Scientist: How does a nanobody grip a surface that mixes oily and aromatic side chains with charged ones, without stranding polar groups away from water? The site lies on a DUF739 domain-containing protein from Veillonellaceae.

Target: MPFTFDYRLLHCFIAKHFQSQAQFAQFLGISPQELKDRLDNEVPFTQREIDLTVCYATNKILTADQIVKLFFTHAVKKVDE

Starting nanobody: QVQLQESGGGLVQTGGSLRLSCKASGRTSSIKEMAWSRQAPGKQREFVASILKIGDPTYYSGSVKGRFTVSRDNAKETVYLQMNDLKPEDSAVYYCAALVVERRGGLYNPDYYWGRGTQVTVSS

Predicted structure:
């Protein structure tokens, strides 16, 4: 596994703006299992999925800082442990 | 509240081209994304291409990138899928979809509206 991301803030964002992970999956146009795979770092979010969230998940376009916090917060993986 | 009508499907030889059209009607001002998906027999429906309303950015699955082009004609409320260099694995029912997002009570309620689909068959 190369890089993993910490999605704790994205989980909070989903809870704040959608009824459920299933509703967020519907918003992205993917199945609930496909969303689970992304949140579990098995498969990365696509650029389309990130851009949908940026443009349409709130009433404003998300800032660069918000995008980094939601999608690109690195989970530090110990090397040579 | 949104109706979608696909056209342009058919039978074509490997290496050929087709252009699909999807005309939207109804409450089209609420559409945030127009997308193409496809479903081959016995397989799950998969994303093909889409275009967002804001700025017209386009997105493609890896399997079609470089061969397919999505575009939009705002005056006609129509999205197109130009499919070039077609391969047998592109054979599927192609569906047009529209994402509508409404906010109620502080929560977003996304809806996808789907067309009936158009068959594309690519022969060897």
């Amino acid at each position: 596994m190369p890089f993993t991301f910490d999605y704790r803030l994205l989980h909070c964002f989903i809870a704040k703006h959608f009824q459920s992970q299933a509703q967020f999956a519907q918003f992205l146009g993917i199945s609930p299992q496909e969303l689970k795979d992304r949140l579990d770092n098995e498969v990365p979010f696509t650029q389309r999925e990130i851009d949908l969230t940026v443009c349409y998940a709130t009433n404003k376009i998300l800032t660069a800082d918000q995008i980094v916090k939601l999608f690109f917060t690195h989970a530090v993986k110990k090397v040579d442990e | 509240q949104v109706q979608l009508q696909e056209s342009g499907g058919g039978l074509v030889q490997t290496g050929g081209s087709l252009r699909l059209s999807c005309k939207a009607s109804g409450r089209t001002s609420s559409i945030k994304e127009m997308a193409w998906s496809r479903q081959a027999p016995g397989k799950q429906r998969e994303f093909v291409a889409s275009i967002l309303k804001i700025g017209d950015p386009t997105y493609y699955s890896g399997s079609v990138k470089g061969r397919f082009t999505v575009s939009r004609d705002n005056a006609k409320e129509t999205v197109y899928l130009q499919m070039n260099d077609l391969k047998p694995e592109d054979s599927a029912v192609y569906y047009c979809a529209a994402l509508v997002v409404e906010r109620r009570g502080g929560l977003y309620n996304p809806d996808y509206y789907w067309g009936r689909g158009t068959q594309v068959t690519v022969s060897s």

Colleague: Structures and binding effects here are computed by modelling and scoring interfaces, not measured. Numbering is sequential along each chain, and the starting nanobody is our baseline.

Scientist: Take Y59L, in CDR2. The tyrosine lies against target Q47, R48 and D51, hydrogen-bonding to D51.

Colleague: It is predicted to impair binding severely, leaving no reliable pose. Leucine lacks both ring and hydroxyl, so either loss could matter.

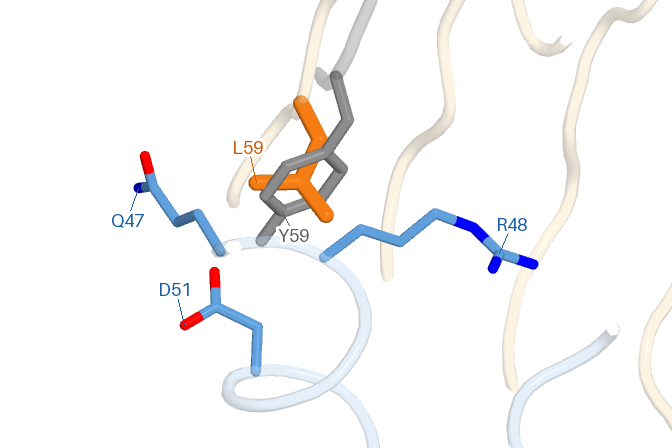
Y59L beside target Q47, R48 and D51, with the old side chain gray, the new one orange and target residues blue. Only one of the repeated predictions is pictured each time, with dashes for its possible hydrogen bonds; a bond that most other predictions lack is treated as absent in the text.

Scientist: What about L52V/N109S? Binder L52 contacts target D51, L52 and Y56, while N109 only grazes Q23.

Colleague: Predicted affinity is far lower, and the placement is uncertain. Valine may be too short, but the mutations' effects can't be separated.

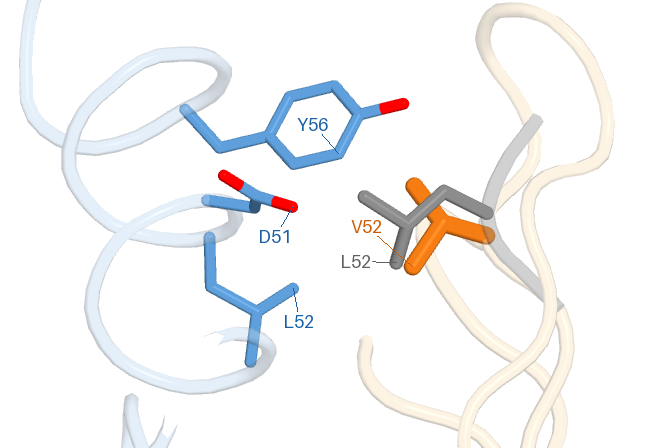
L52V with target D51, L52 and Y56.

Scientist: Y59F keeps the ring beside target Q47 and R48, without the hydroxyl that bonds to D51.

Colleague: That mutant is far inferior by the score, with no dependable pose. Since only the hydroxyl goes, its hydrogen bond probably matters greatly.

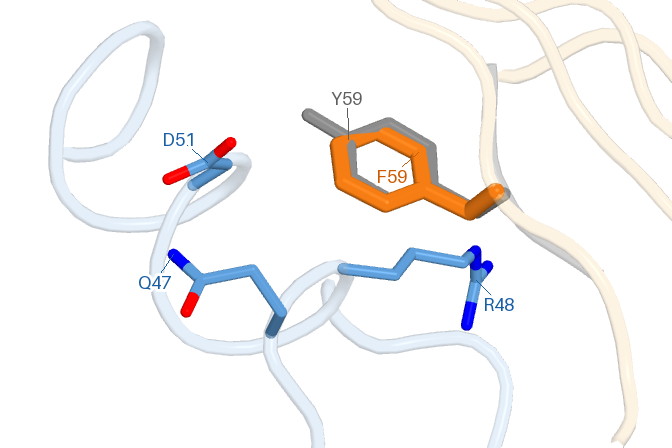
Y59F with target Q47, R48 and D51.

Scientist: And Y59F/L99D, which also replaces a CDR3 leucine resting on target F27?

Colleague: Predicted affinity falls steeply, and no clear pose emerges. Y59F does that alone, so we learn little about aspartate.

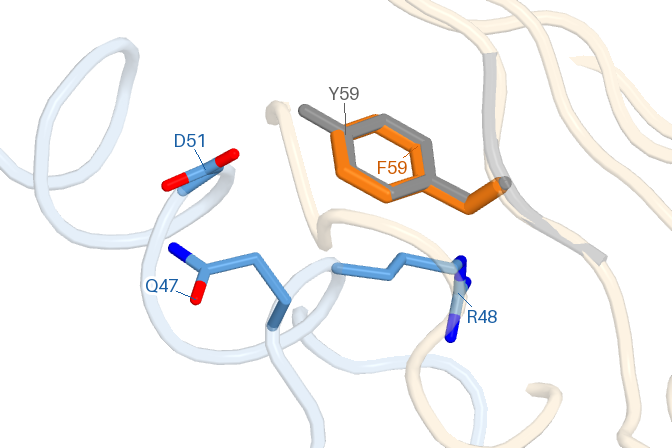
Y59F overlaid on the baseline pose, with target Q47, R48 and D51.

Scientist: Y59I/L99F puts isoleucine by target D51 and an aromatic ring by F27.

Colleague: The pair is predicted to impair binding greatly, with no trustworthy arrangement. Losing the D51 bond could suffice, leaving L99F's effect unknown.

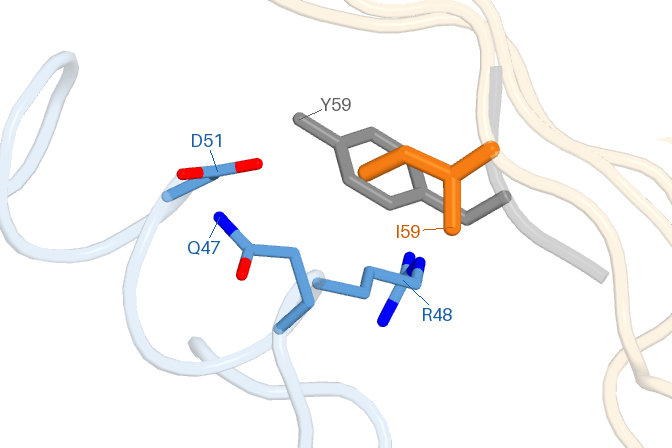
Y59I with target Q47, R48 and D51.

Scientist: How about L52I/P110R? The leucine meets target D51, L52 and Y56. The CDR3 proline sits against Q23, Q26 and F27, with a backbone hydrogen bond to Q26.

Colleague: It is inferior by the score. I52 loses target D51, and R110 touches only F27. The backbone bond from binder K32 to Y56 also goes, as do V101's contact with F27 and L107's with H17. Either mutation might loosen the fit.

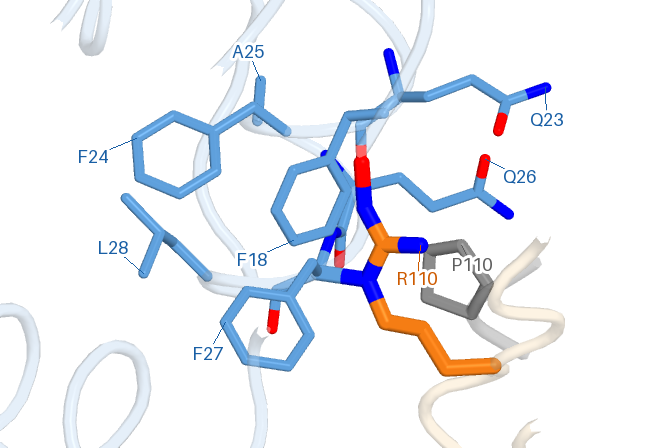
P110R with target residues including F18, Q23, Q26 and F27.

Scientist: Suppose that proline, against target Q23, Q26 and F27, changes alone, as P110I?

Colleague: Predicted affinity is much lower, with no credible pose. Isoleucine is also nonpolar, so perhaps its branched shape suits the loop or the surface poorly.

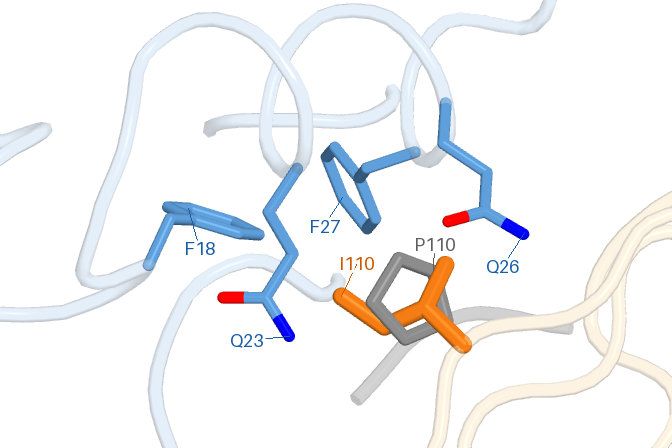
P110I with target F18, Q23, Q26 and F27.

Scientist: Y59D puts a carboxylate where tyrosine meets target Q47, R48 and D51.

Colleague: By the score it is greatly inferior, and its pose is unresolved. Aspartate probably can't replace the long hydrogen-bond donor, and D51 may repel it.

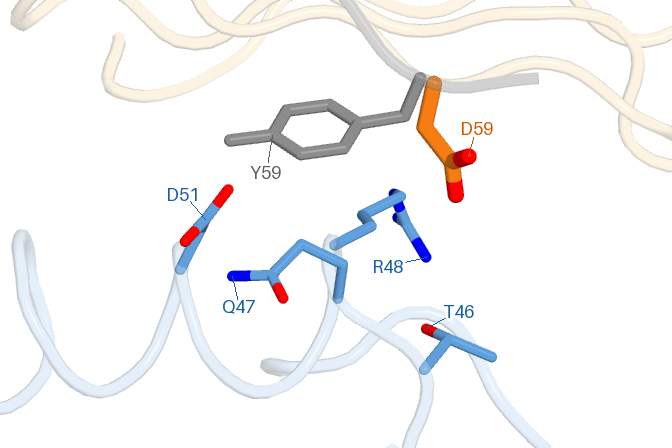
Y59D with target T46, Q47, R48 and D51.

Scientist: What of E33R, in CDR1? The glutamate forms a salt bridge with target R48 and touches target L52.

Colleague: Reversing the charge is predicted to impair binding sharply, with no convincing pose. An attraction to R48 likely becomes a repulsion.

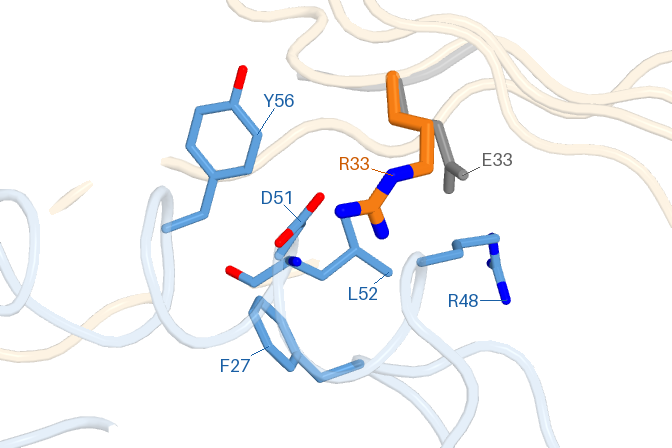
E33R overlaid on the baseline pose, with target F27, R48, D51, L52 and Y56.

Scientist: E33V/Y108F changes that glutamate and a CDR3 tyrosine. Y108 contacts target F18, Y56, A57 and T58, bonds backbone to backbone with H17, and hydrogen-bonds to the T58 and N59 backbone.

Colleague: Predicted affinity is lower. V33 touches target Y56, F108 keeps only F18, and binder Y112 loses its bond to R48. The missing salt bridge and missing hydroxyl are both plausible causes.

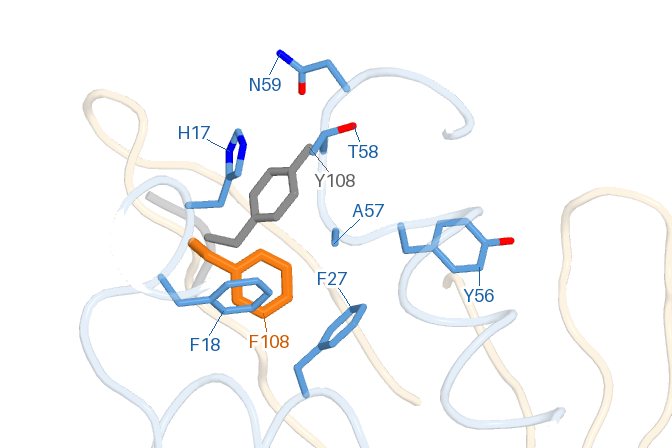
Y108F with target residues including H17, F18, T58 and N59.

Scientist: And S50N/L99D? S50, in CDR2, just brushes target R48, while L99 leans on F27.

Colleague: This mutant is far inferior by the score and can't be placed reliably. Burying a charge against F27 could be costly, though L99D never appears alone.

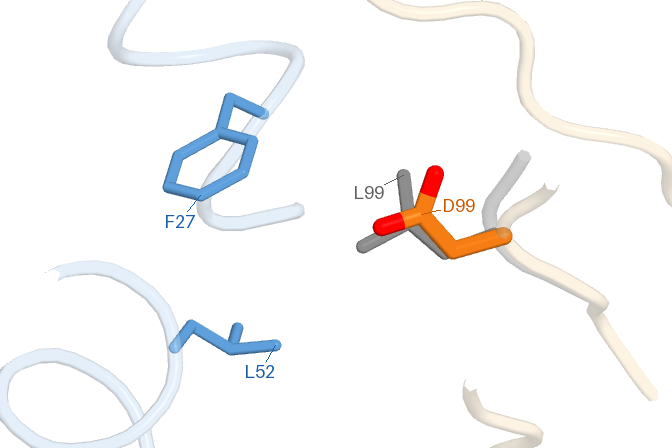
L99D overlaid on the baseline pose, with target F27 and L52.

Scientist: P110F offers an aromatic ring where proline meets target Q23, Q26 and F27.

Colleague: Predicted affinity is essentially unchanged, so the baseline stays. F110 keeps those neighbors and adds F18, but loses the Q26 bond. Binder R103 reaches N59 and Y112 bonds to F27's backbone, while V101 leaves F27 and L107 leaves H17 and F18. Gains and losses seem to cancel.

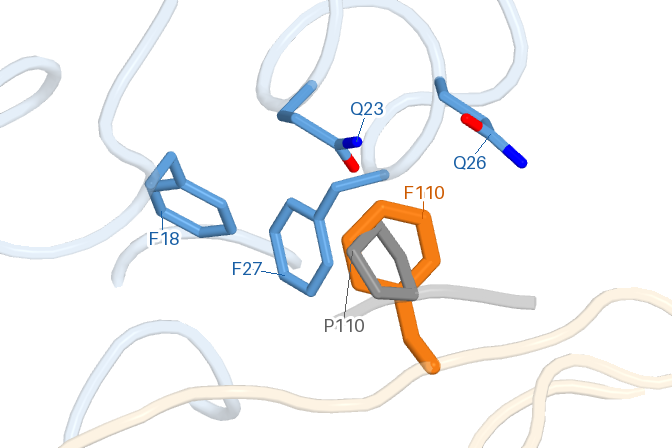
P110F with target F18, Q23, Q26 and F27.

Scientist: What about K53I/L107F? K53, in CDR2, hardly reaches target Y56. L107, in CDR3, lies along H17, F18 and Q19.

Colleague: Together they are predicted to improve binding, and both enter the baseline. I53 makes a backbone hydrogen bond to Y56, F107 extends to K16, and binder Y108 adds packing against H17. Broader aromatic coverage may help, but neither mutation can be credited alone.

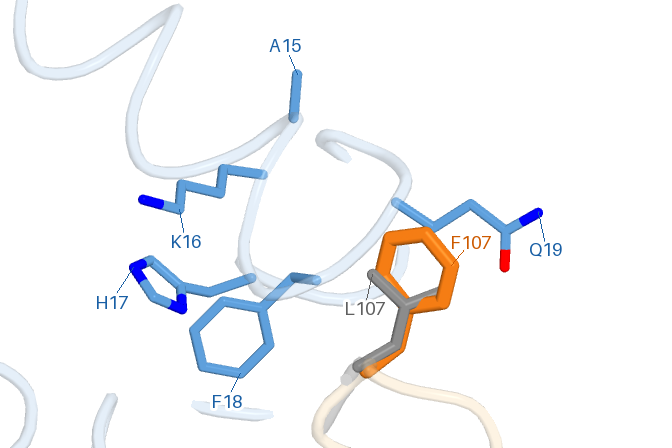
L107F with target A15, K16, H17, F18 and Q19.

Scientist: Now Y112W, in CDR3. In this baseline, the tyrosine touches target G29 and hydrogen-bonds to R48 and F27's backbone.

Colleague: Predicted affinity is higher, so the mutation is carried forward. W112 covers Q26 and G29 and bonds to Q26's backbone, although the tyrosine's bonds and P110's bond to Q26 disappear. Glycine has no side chain, which probably lets the broad indole lie close.

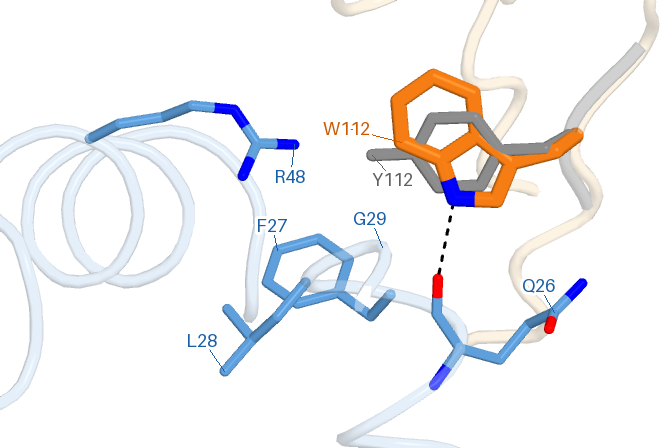
Y112W with target Q26, F27, L28, G29 and R48.

Scientist: V101Y enlarges a CDR3 valine that contacts target F27.

Colleague: The mutant is inferior by the score. Y101 reaches F18, F27, Y56 and A57, bonding to A57's backbone, and binder E33 and I54 gain packing. However, F107 loses K16 and H17, and Y108 packs less against H17. The extra bulk may displace its neighbors.

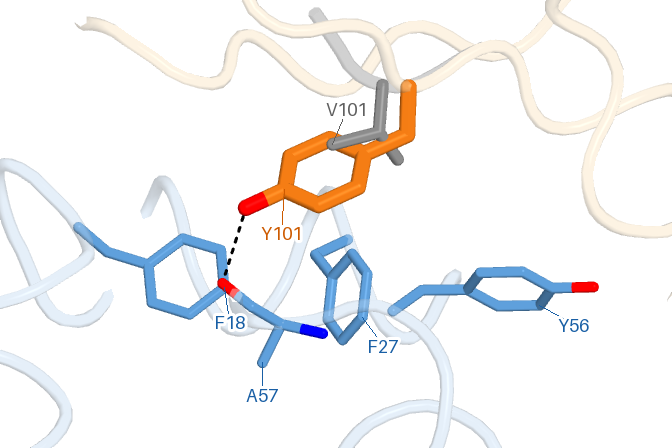
V101Y with target F18, F27, Y56 and A57.

Scientist: And Y108T? The tyrosine now contacts target H17, F18, A57 and T58, with hydrogen bonds to the backbone of H17 and N59.

Colleague: It is predicted to improve binding and joins the baseline. T108 keeps the H17 backbone bond, touches F18 and A57, and bonds to A57's backbone. Binder I54 gains target C55, while I53 loses its Y56 bond. A compact hydroxyl-bearing residue may fit more easily, though the contacts don't fully explain the gain.

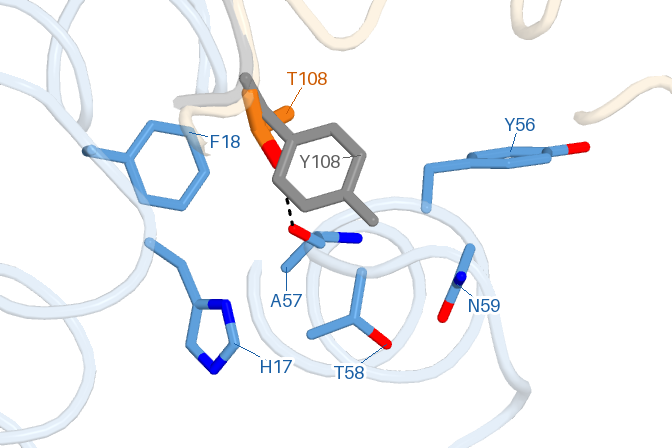
Y108T with target H17, F18, Y56, A57, T58 and N59.

Scientist: Which design comes out best overall?

Colleague: K53I/L107F/Y108T/Y112W, with a confidently modelled interface and much higher predicted affinity than the start.

Final nanobody: QVQLQESGGGLVQTGGSLRLSCKASGRTSSIKEMAWSRQAPGKQREFVASILIIGDPTYYSGSVKGRFTVSRDNAKETVYLQMNDLKPEDSAVYYCAALVVERRGGFTNPDWYWGRGTQVTVSS

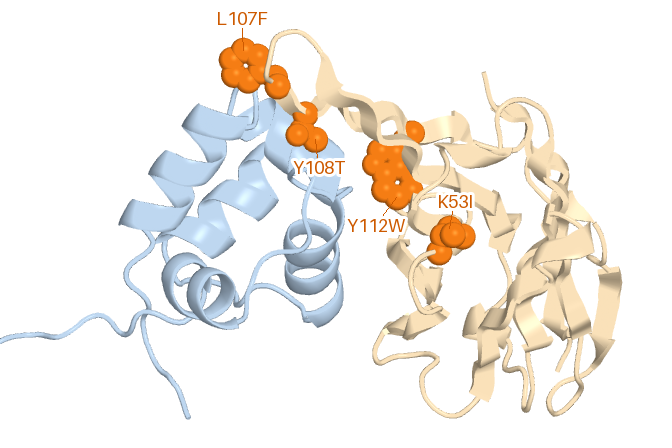
The final complex, with the target pale blue, the binder pale orange and the changed side chains as orange spheres.

Scientist: So what does this target want from a binder?

Colleague: The predictions favor tyrosine at binder position 59, offering its hydroxyl to target D51, and glutamate at 33, pairing with R48. Binder K32 and I54 hold Y56 through backbone bonds and packing, while leucine at 52 covers target D51 and L52.

In CDR3, they favor compact valine at 101 against F27, threonine at 108 near A57, and tryptophan at 112 over Q26 and G29. Position 110 accepts proline or phenylalanine. Phenylalanine at 107, along H17 to Q19, is supported only together with I53.

They disfavor losing the hydroxyl at 59, a positive charge at 33, isoleucine at 110, and bulk at 101 that adds contacts at its neighbors' expense.